# Shaping an antibody Fv against an MTH1187 family thiamine-binding protein

Target, a bacterial MTH1187 family thiamine-binding protein: MKAVAEIQIIPIGSGTSVRPWVRRAQAIIAASDLVVQEHSFGTNVEGELETVFRVLREIHETLHAEGVVRLSSAIKIGTRTDKSPDLASKLRE

Starting Fv: VH: EVKLLESGPGLVAPSESLSITCTISGFSLTSYNVSWIRQPPGKGLEWLGVIKTDGSTKFNSLFKSRLSITRDNSKSQVFLEMDSLQTDDTAMYYCAKMGISSTDGYWGQGTSVTVSS VL: EIVMTQSPKFMSTSIGDRVNITCKATQNNGTFATWYQQKPGQSPQALIFLSTRRHTGVPARFTGSGSGTDFTLTINNVKSEDLADYFCLQVYNSISTFGSGTKLEIK

Computed backbone of the complex, before any changes:
């Protein structure tokens, strides 16, 4: 099942430390099989729904393994069954 | 259970073409990339190329002119074609589910290809 | 484009020792290292993904570290079954680049 999503990663207690954690999460997304479009408040992705959730889990587990203390994420996911979603069609709605 | 199995010709004459089939189970070709890797006798691993979930391909630039990777999603099969083989193309050929996830890093057992004159 | 320079090429060690194997990428693309073990006559087996994460079933004596361009696989308390070739891998924009490999022998 194809999906489009917006992933925003929010390190908590972050002050001056936020940008390195956000860049690390973006690197995990970029290394995945998802089609990626980055923007200033998050990252838009297109791909298999299972892959979107798998990447989100890998972000949390890896950043905690690397020392982040609290990590929150905000995600918006869209799916449909009448045609394949893509990032370009989302923008025209 | 993730499984990959290569099936190839074993012996190829010089200047002929190689065709190898990778049959997969335990995952969907629309959800995960599949890569091809070879290992010449006594040497390291050499990445050949990948077919991505959308069916697009990328190749090692050293081999790009000689390689084709295709798939049949309904049969869970990926196909490697390589043209104009020479004796230095003798190697073990692998297909693999490679990526950044805990569910990646699975390789077939490989198929031996000998190019002999 | 990216070259993974792996060292050492060959290492002879004793049971119980600590071993470090390094990979350096020619460019810092913000990427990760994957580590594989290949025992004689076998296909590669995954050890570490995303530079630091152990695959399921991999003993805790295998650890991965590093970021940027420098990555390390550490084997603590080497055992006889660790006789193998070890390879690093980087994947960037769906292109995979292997290190040249390290042969580990046990004295």
């Amino acid at each position: 099942m194809k999906a489009v999503a917006e992933i925003q990663i929010i390190p908590i207690g972050s002050g001056t430390s936020v940008r390195p954690w956000v860049r690390r999460a973006q690197a995990i997304i970029a290394a995945s099989d998802l089609v990626v479009q980055e923007h200033s408040f998050g990252t838009n992705v297109e791909g298999e729904l299972e892959t979107v959730f798998r990447v989100l889990r890998e972000i949390h587990e890896t950043l905690h393994a690397e020392g982040v203390v609290r990590l929150s994420s905000a995600i918006k996911i869209g799916t449909r069954t009448d045609k394949s979603p893509d990032l370009a069609s989302k923008l025209r709605e | 259970e993730v499984k990959l199995l290569e099936s190839g010709p074993g012996l190829v004459a010089p200047s002929e073409s190689l065709s190898i089939t990778c049959t997969i189970s335990g995952f969907s070709l629309t959800s995960y990339n599949v890569s091809w890797i070879r290992q010449p006798p006594g040497k390291g691993l050499e990445w050949l190329g990948v077919i991505k979930t959308d069916g697009s391909t990328k190749f090692n630039s050293l081999f790009k002119s000689r390689l084709s990777i295709t798939r049949d999603n309904s049969k869970s099969q990926v196909f490697l074609e390589m043209d104009s083989l020479q004796t230095d193309d003798t190697a073990m050929y692998y297909c693999a589910k490679m990526g950044i996830s805990s569910t990646d890093g699975y390789w077939g057992q490989g198929t031996s290809v000998t190019v002999s004159s | 484009e990216i070259v993974m320079t792996q060292s050492p090429k060959f290492m002879s060690t004793s049971i119980g020792d600590r071993v470090n194997i390094t990979c350096k990428a020619t460019q810092n693309n913000g990427t990760f290292a994957t580590w594989y073990q290949q025992k004689p006559g076998q296909s590669p087996q995954a050890l570490i993904f995303l530079s630091t994460r152990r695959h399921t079933g991999v003993p805790a004596r295998f650890t991965g570290s590093g970021s940027g361009t420098d990555f390390t696989l550490t084997i603590n308390n080497v055992k006889s079954e660790d006789l193998a070739d070890y390879f690093c891998l980087q994947v960037y924009n769906s292109i995979s680049t292997f290190g040249s490999g390290t042969k580990l022998e046990i004295k």

The site spanned a helix bearing Arg24, Ile28 and Ala31, a loop and strands around Asp33 and Glu48, and a charged helical face bearing Arg54, Glu58 and Glu61. Binder residues are prefixed H: (heavy) or L: (light), target residues have no prefix, and numbering is sequential along each chain. All structures and outcomes were computed, not measured in an assay. Each round was compared with the baseline, the best design up to that point.

## Round 1: L:Arg53Phe

L:Arg53, in CDR-L2, formed salt bridges with Glu58 and Glu61 and a hydrogen bond with Thr62. The predicted effect of substituting phenylalanine was to reduce binding. The variant could not be placed reliably, probably because a nonpolar ring cannot replace a positive charge beside acidic side chains.

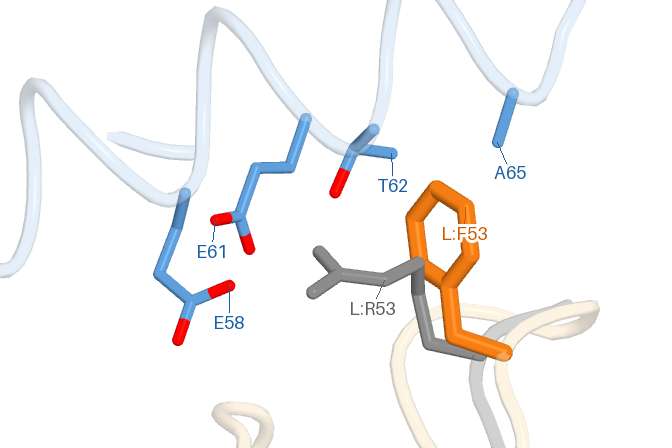
L:Arg53Phe laid onto the earlier pose near Glu58, Glu61 and Thr62, with the old side chain gray, the new one orange and target residues blue. Each close-up shows one of several predicted models, with close polar atoms joined by dashes; only those that persist from model to model count as bonds in the text.

## Round 2: H:Ser102Asn

H:Ser102, in CDR-H3, hydrogen-bonded to Glu58. Asparagine made for an essentially unchanged binder in the prediction. It held no stable contact, but light-chain gains at Arg24 and Ile28 may have compensated. Serine stayed.

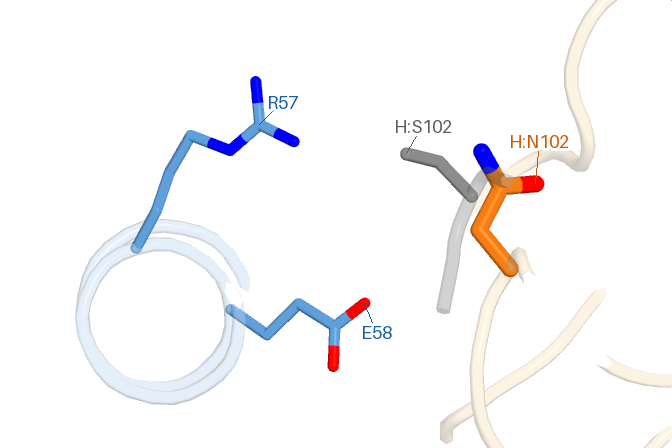
H:Ser102Asn beside Arg57 and Glu58.

## Round 3: H:Thr53Ile

H:Thr53, in CDR-H2, only grazed Asp33. With isoleucine there, affinity was expected to rise. The new side chain rested against Val35, as did H:Asp54, while H:Tyr32 exchanged Arg54 for Asp33. Covering a nonpolar strand residue with a larger, nonpolar side chain probably supplied the gain. This became the baseline.

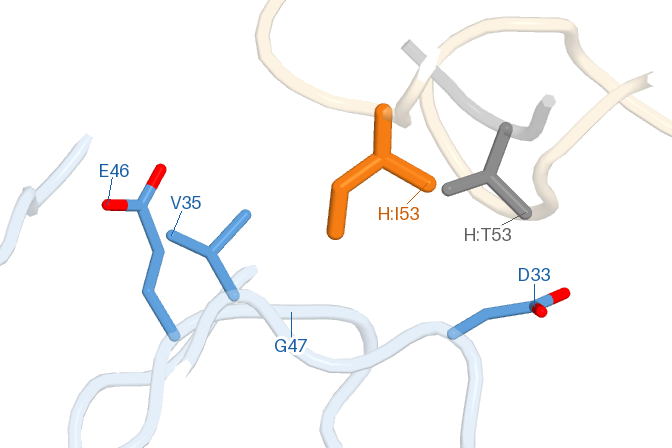
H:Thr53Ile beside Asp33, Val35 and Glu46.

## Round 4: H:Asn33Gln, H:Met98Leu and L:Phe32Val

H:Asn33, in CDR-H1, hydrogen-bonded to Asp33, while H:Met98, in CDR-H3, had no lasting contact. L:Phe32, in CDR-L1, lay across Arg24, Ala27, Ile28 and Thr62. Where all three were substituted, predicted affinity was preserved.

The pose shifted: H:Gln33 kept a backbone hydrogen bond to Asp33, H:Leu98 remained unengaged, and L:Val32 merely brushed Thr62. The contacts did not explain why the lost packing cost so little. The baseline stood.

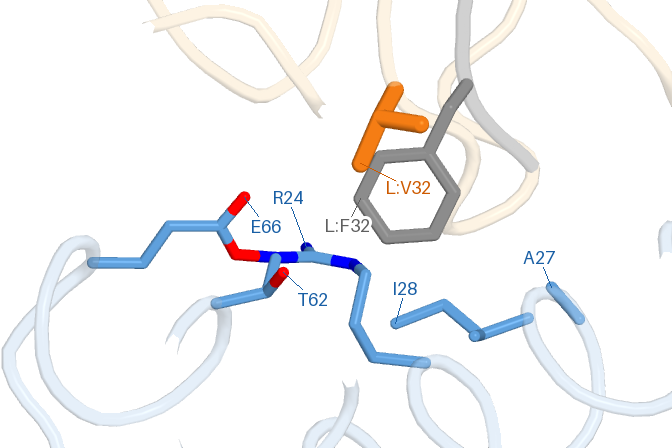
L:Phe32Val beside Arg24, Ala27, Ile28 and Thr62.

## Round 5: H:Ser101His

H:Ser101, in CDR-H3, hydrogen-bonded to Arg54 and Glu58. Compared with the baseline, histidine was predicted to preserve affinity. It kept the Glu58 bond and leaned against Arg54, apparently an even trade, and was not adopted in this round.

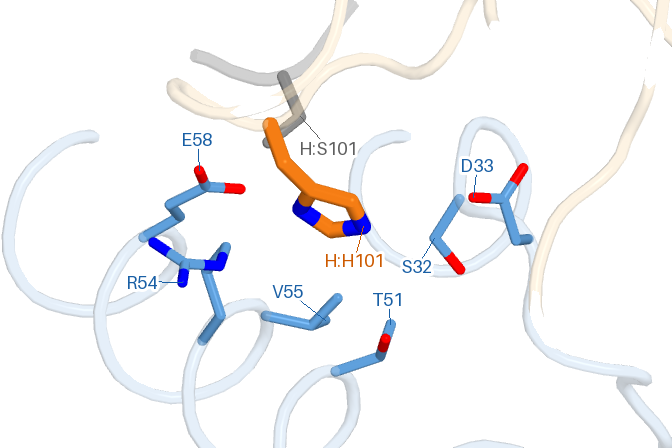
H:Ser101His beside Arg54, Val55 and Glu58.

## Round 6: H:Asp54Glu

H:Asp54, in CDR-H2, sat against Val35. Lengthening it to glutamate did essentially nothing to computed binding. Charge and packing partner were unchanged, which may explain the tolerance, although H:Ser102 also regained hydrogen bonds to Glu58. Aspartate stayed.

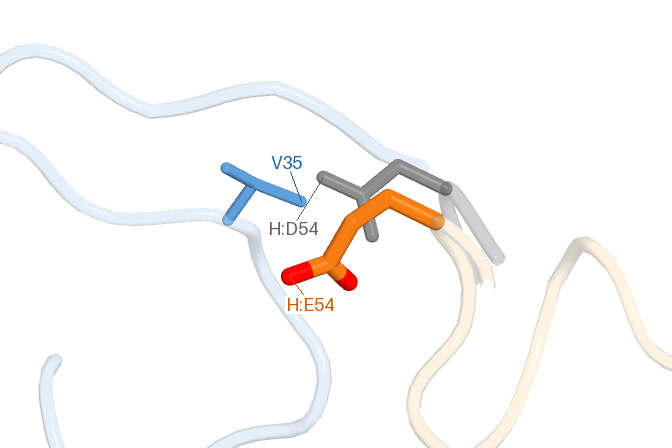
H:Asp54Glu beside Val35.

## Round 7: L:Thr31Asn, L:Phe32Ala and L:Leu50Arg

L:Thr31 made a backbone hydrogen bond with Arg24, L:Phe32 spanned both helices, and L:Leu50, in CDR-L2, touched Glu58. Together, the substitutions made for a far worse predicted binder.

In a different pose, L:Arg50 formed salt bridges with Glu58 and Glu61, but L:Asn31 only skimmed Ala65 and L:Ala32 had no stable partner. The new charge pairs apparently could not offset the lost CDR-L1 contacts, though no single substitution could be blamed.

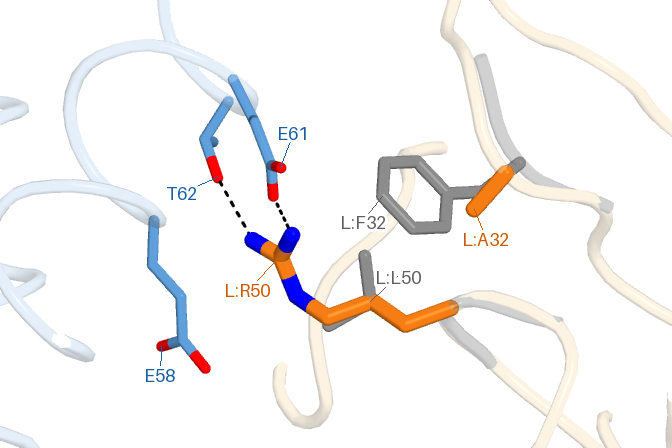
L:Leu50Arg and L:Phe32Ala near Glu58, Glu61 and Thr62, with the old binder laid onto the new pose.

## Round 8: L:Tyr92Arg

L:Tyr92, in CDR-L3, had no consistent target contact. With arginine in its place, affinity was expected to fall. The binder took a different pose, with L:Arg92 just reaching Ala65. Direct contacts explained little; the tyrosine may have supported neighboring loops.

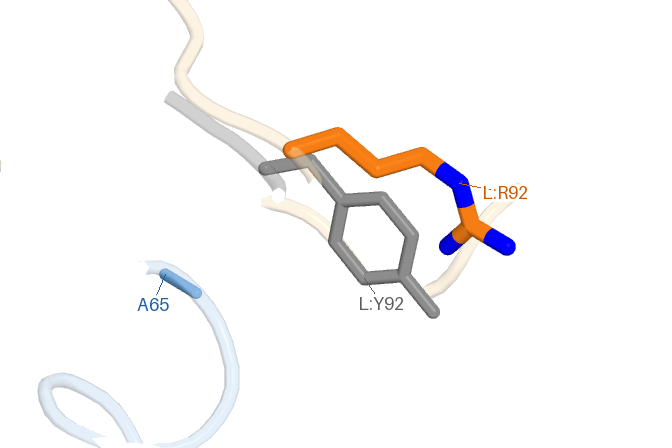
L:Tyr92Arg near Ala65, with the old binder laid onto the new pose.

## Round 9: L:Gly30Gln

L:Gly30, in CDR-L1, made a backbone hydrogen bond with Arg24. Where glutamine replaced it, modeled affinity held steady. That bond persisted and H:Thr30 gained one to Lys2, but the glutamine side chain found no partner, which probably limited its value. The baseline was unchanged.

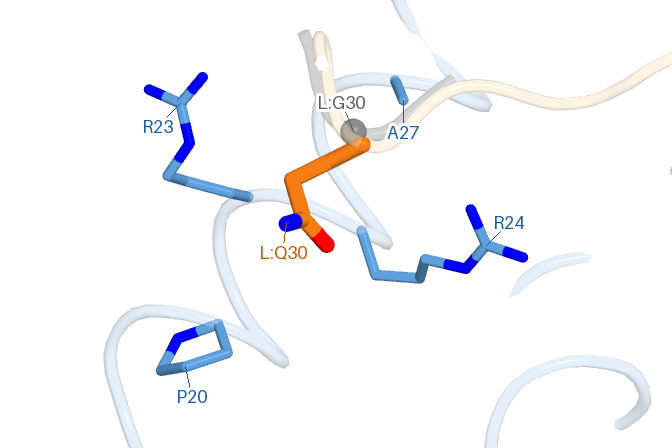
L:Gly30Gln beside Pro20, Arg23 and Arg24.

## Round 10: H:Asp54Trp, L:Gly30Ile and L:Leu50His

The original residues contacted Val35, Arg24 and Glu58, respectively. Against the baseline, the combination was predicted to reduce affinity sharply. No dependable pose emerged. Added bulk or a less flexible CDR-L1 might have been responsible, but the effects could not be separated.

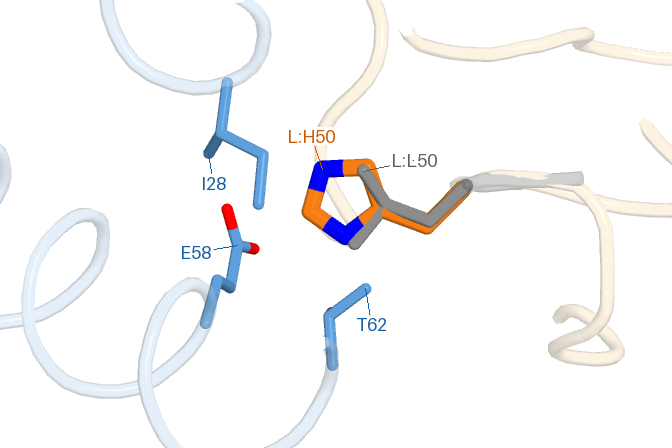
L:Leu50His laid onto the earlier pose near Ile28, Glu58 and Thr62.

## Round 11: L:Gly30Tyr

L:Gly30 still offered only its backbone bond to Arg24. The predicted effect of tyrosine was to improve binding. It kept that bond and settled against Pro20, Arg23 and Arg24, while hydrogen bonds formed from H:Thr30 to Lys2 and H:Ser102 to Glu58.

A flat aromatic ring suits proline and the long side chains of arginine, which likely explains why tyrosine helped where flexible glutamine had not. This became the baseline.

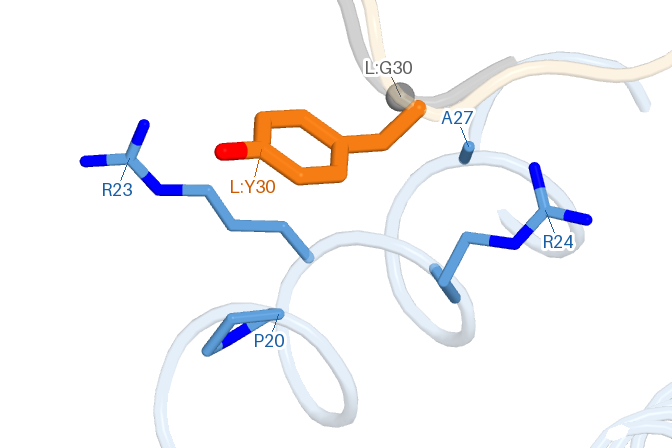
L:Gly30Tyr beside Pro20, Arg23 and Arg24.

## Round 12: H:Ser101His

In the new baseline, H:Ser101 still bonded to Arg54 and Glu58. Histidine again made for a comparable predicted binder. This time it packed against Ile28, Ser32 and Glu58, hydrogen-bonding to Glu58 and the backbones of the other two. Losing the Arg54 bond may have canceled those gains, and the baseline stood.

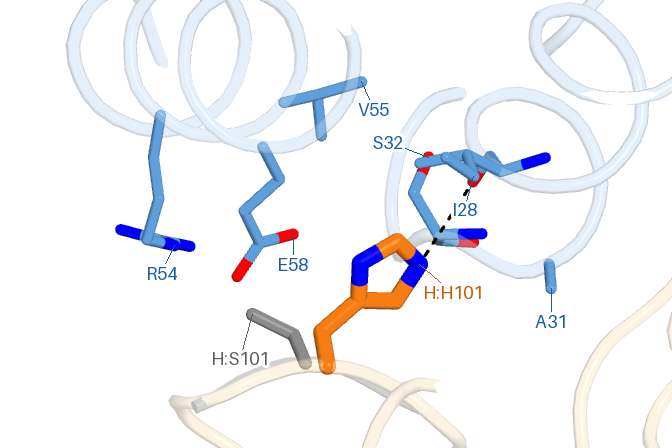
H:Ser101His beside Ile28, Ser32, Arg54 and Glu58.

## Round 13: H:Ser31Thr, L:Phe32Leu and L:Leu50Phe

H:Ser31, in CDR-H1, hydrogen-bonded to Glu48. L:Phe32 touched Arg24, Ile28 and Thr62, and L:Leu50 touched Ile28 and Glu58. With all three replaced, affinity was expected to fall.

H:Thr31 touched Glu48 without bonding, L:Leu32 kept only Arg24, and L:Phe50 kept only Glu58. CDR-H3 also lost hydrogen bonds to Glu58. Reduced packing on Ile28 and thinner polar contacts plausibly shared the cost.

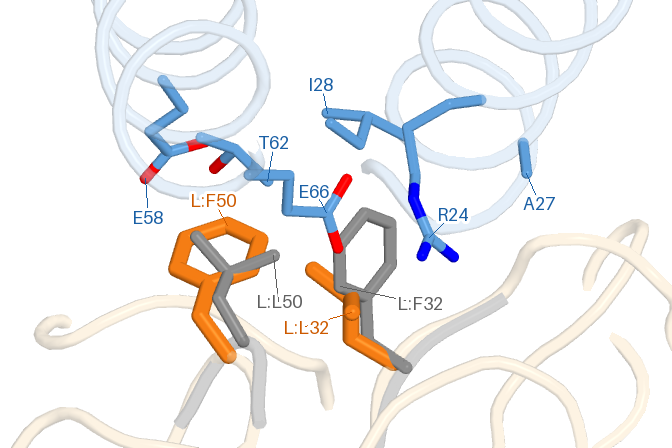
L:Phe32Leu and L:Leu50Phe beside Arg24, Ile28, Glu58 and Thr62.

## Round 14: H:Tyr32Lys

H:Tyr32, in CDR-H1, rested against Asp33. Where lysine replaced it, computed affinity was preserved. H:Lys32 kept that contact and H:Lys97 gained a salt bridge to Asp33, but the added positive charge sat near Arg54. Attraction and repulsion may have balanced. Tyrosine stayed.

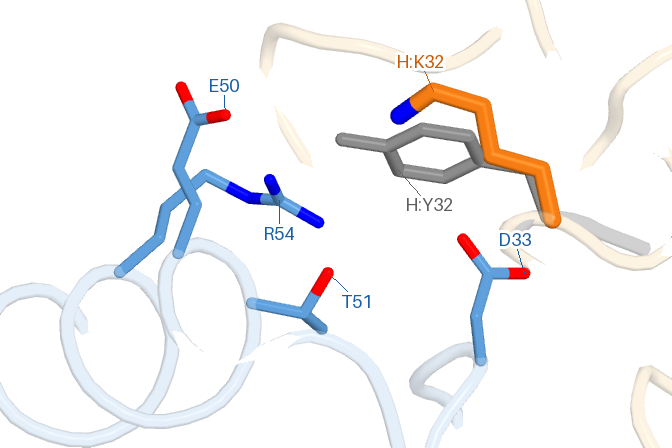
H:Tyr32Lys beside Asp33 and Arg54.

## Round 15: H:Ser31Asn, H:Ser101His and H:Thr103Asn

H:Ser31 hydrogen-bonded to Glu48, H:Ser101 to Arg54 and Glu58, and H:Thr103, also in CDR-H3, to Arg54. Compared with the baseline, the combination was predicted to enhance affinity.

H:Asn31 kept the Glu48 bond. H:His101 bonded to the Ile28 backbone and nestled among Ile28, Ala31, Ser32 and Glu58. H:Asn103 lay against Arg54, which now bonded to H:Ser102, and H:Ile53 also reached Leu34. Histidine alone had been neutral, so the gain apparently needed one or both asparagines, with or without its help. All three were carried forward.

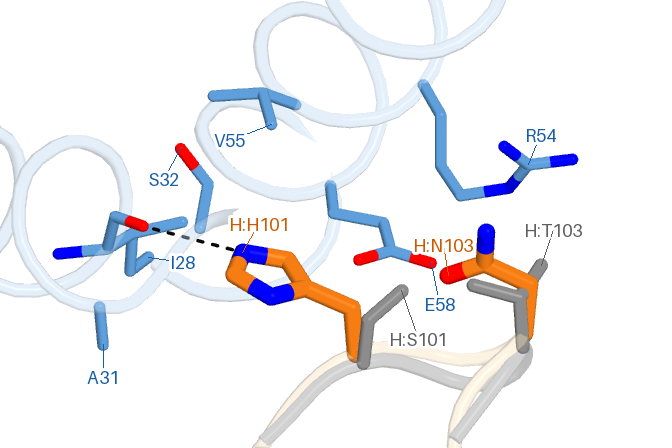
H:Ser101His and H:Thr103Asn beside Ile28, Ala31, Ser32, Arg54 and Glu58.

## Round 16: H:Asn103Leu

H:Asn103 lay against Arg54. The predicted effect of leucine was to reduce binding greatly, and no reliable pose remained. Since threonine and asparagine had both been accommodated, this position probably needed a small polar side chain, either to sit beside arginine or to shape CDR-H3.

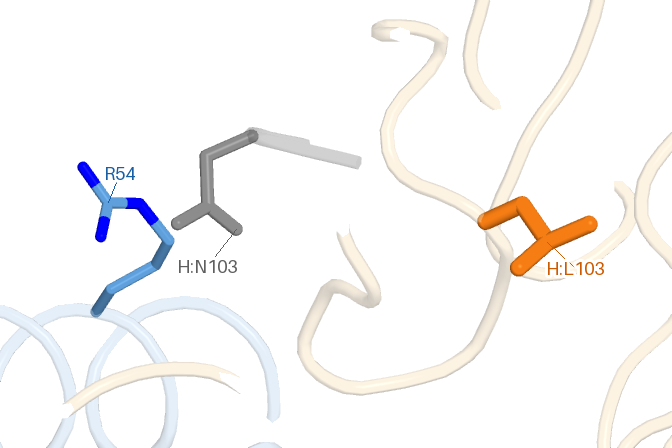
H:Asn103Leu laid onto the earlier pose near Arg54.

## What this target wants from a binder

The best design came from round 15 and was predicted to bind far better than the start. It carried H:Ser31Asn, H:Thr53Ile, H:Ser101His, H:Thr103Asn and L:Gly30Tyr.

Final Fv: VH: EVKLLESGPGLVAPSESLSITCTISGFSLTNYNVSWIRQPPGKGLEWLGVIKIDGSTKFNSLFKSRLSITRDNSKSQVFLEMDSLQTDDTAMYYCAKMGIHSNDGYWGQGTSVTVSS VL: EIVMTQSPKFMSTSIGDRVNITCKATQNNYTFATWYQQKPGQSPQALIFLSTRRHTGVPARFTGSGSGTDFTLTINNVKSEDLADYFCLQVYNSISTFGSGTKLEIK

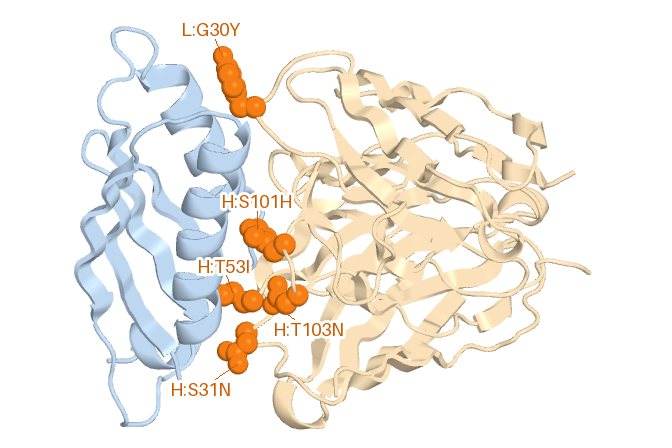
The final complex, with the target pale blue, the binder pale orange and side chains that differ from the start as orange spheres.

The predictions favored added packing at the edges of the site: a nonpolar side chain at H:53 against Leu34 and Val35, and an aromatic one at L:30 against Pro20, Arg23 and Arg24. Between them, L:Phe32 and L:Leu50 covered Ile28, and H:Ile100 met Ala31.

Around the charged residues, they favored polar partners: positive L:Arg53 near Glu61, hydrogen bonding from H:31 to Glu48 and H:33 to Asp33, and a polar stretch at H:101–103 facing Arg54 and Glu58. Histidine at H:101 featured in a gain only in combination.

They argued against hydrophobic replacements at L:53 or H:103, arginine at L:92, and combinations that altered L:Leu50 together with CDR-L1. Even new salt bridges did not rescue predicted affinity when the established packing and pose were lost.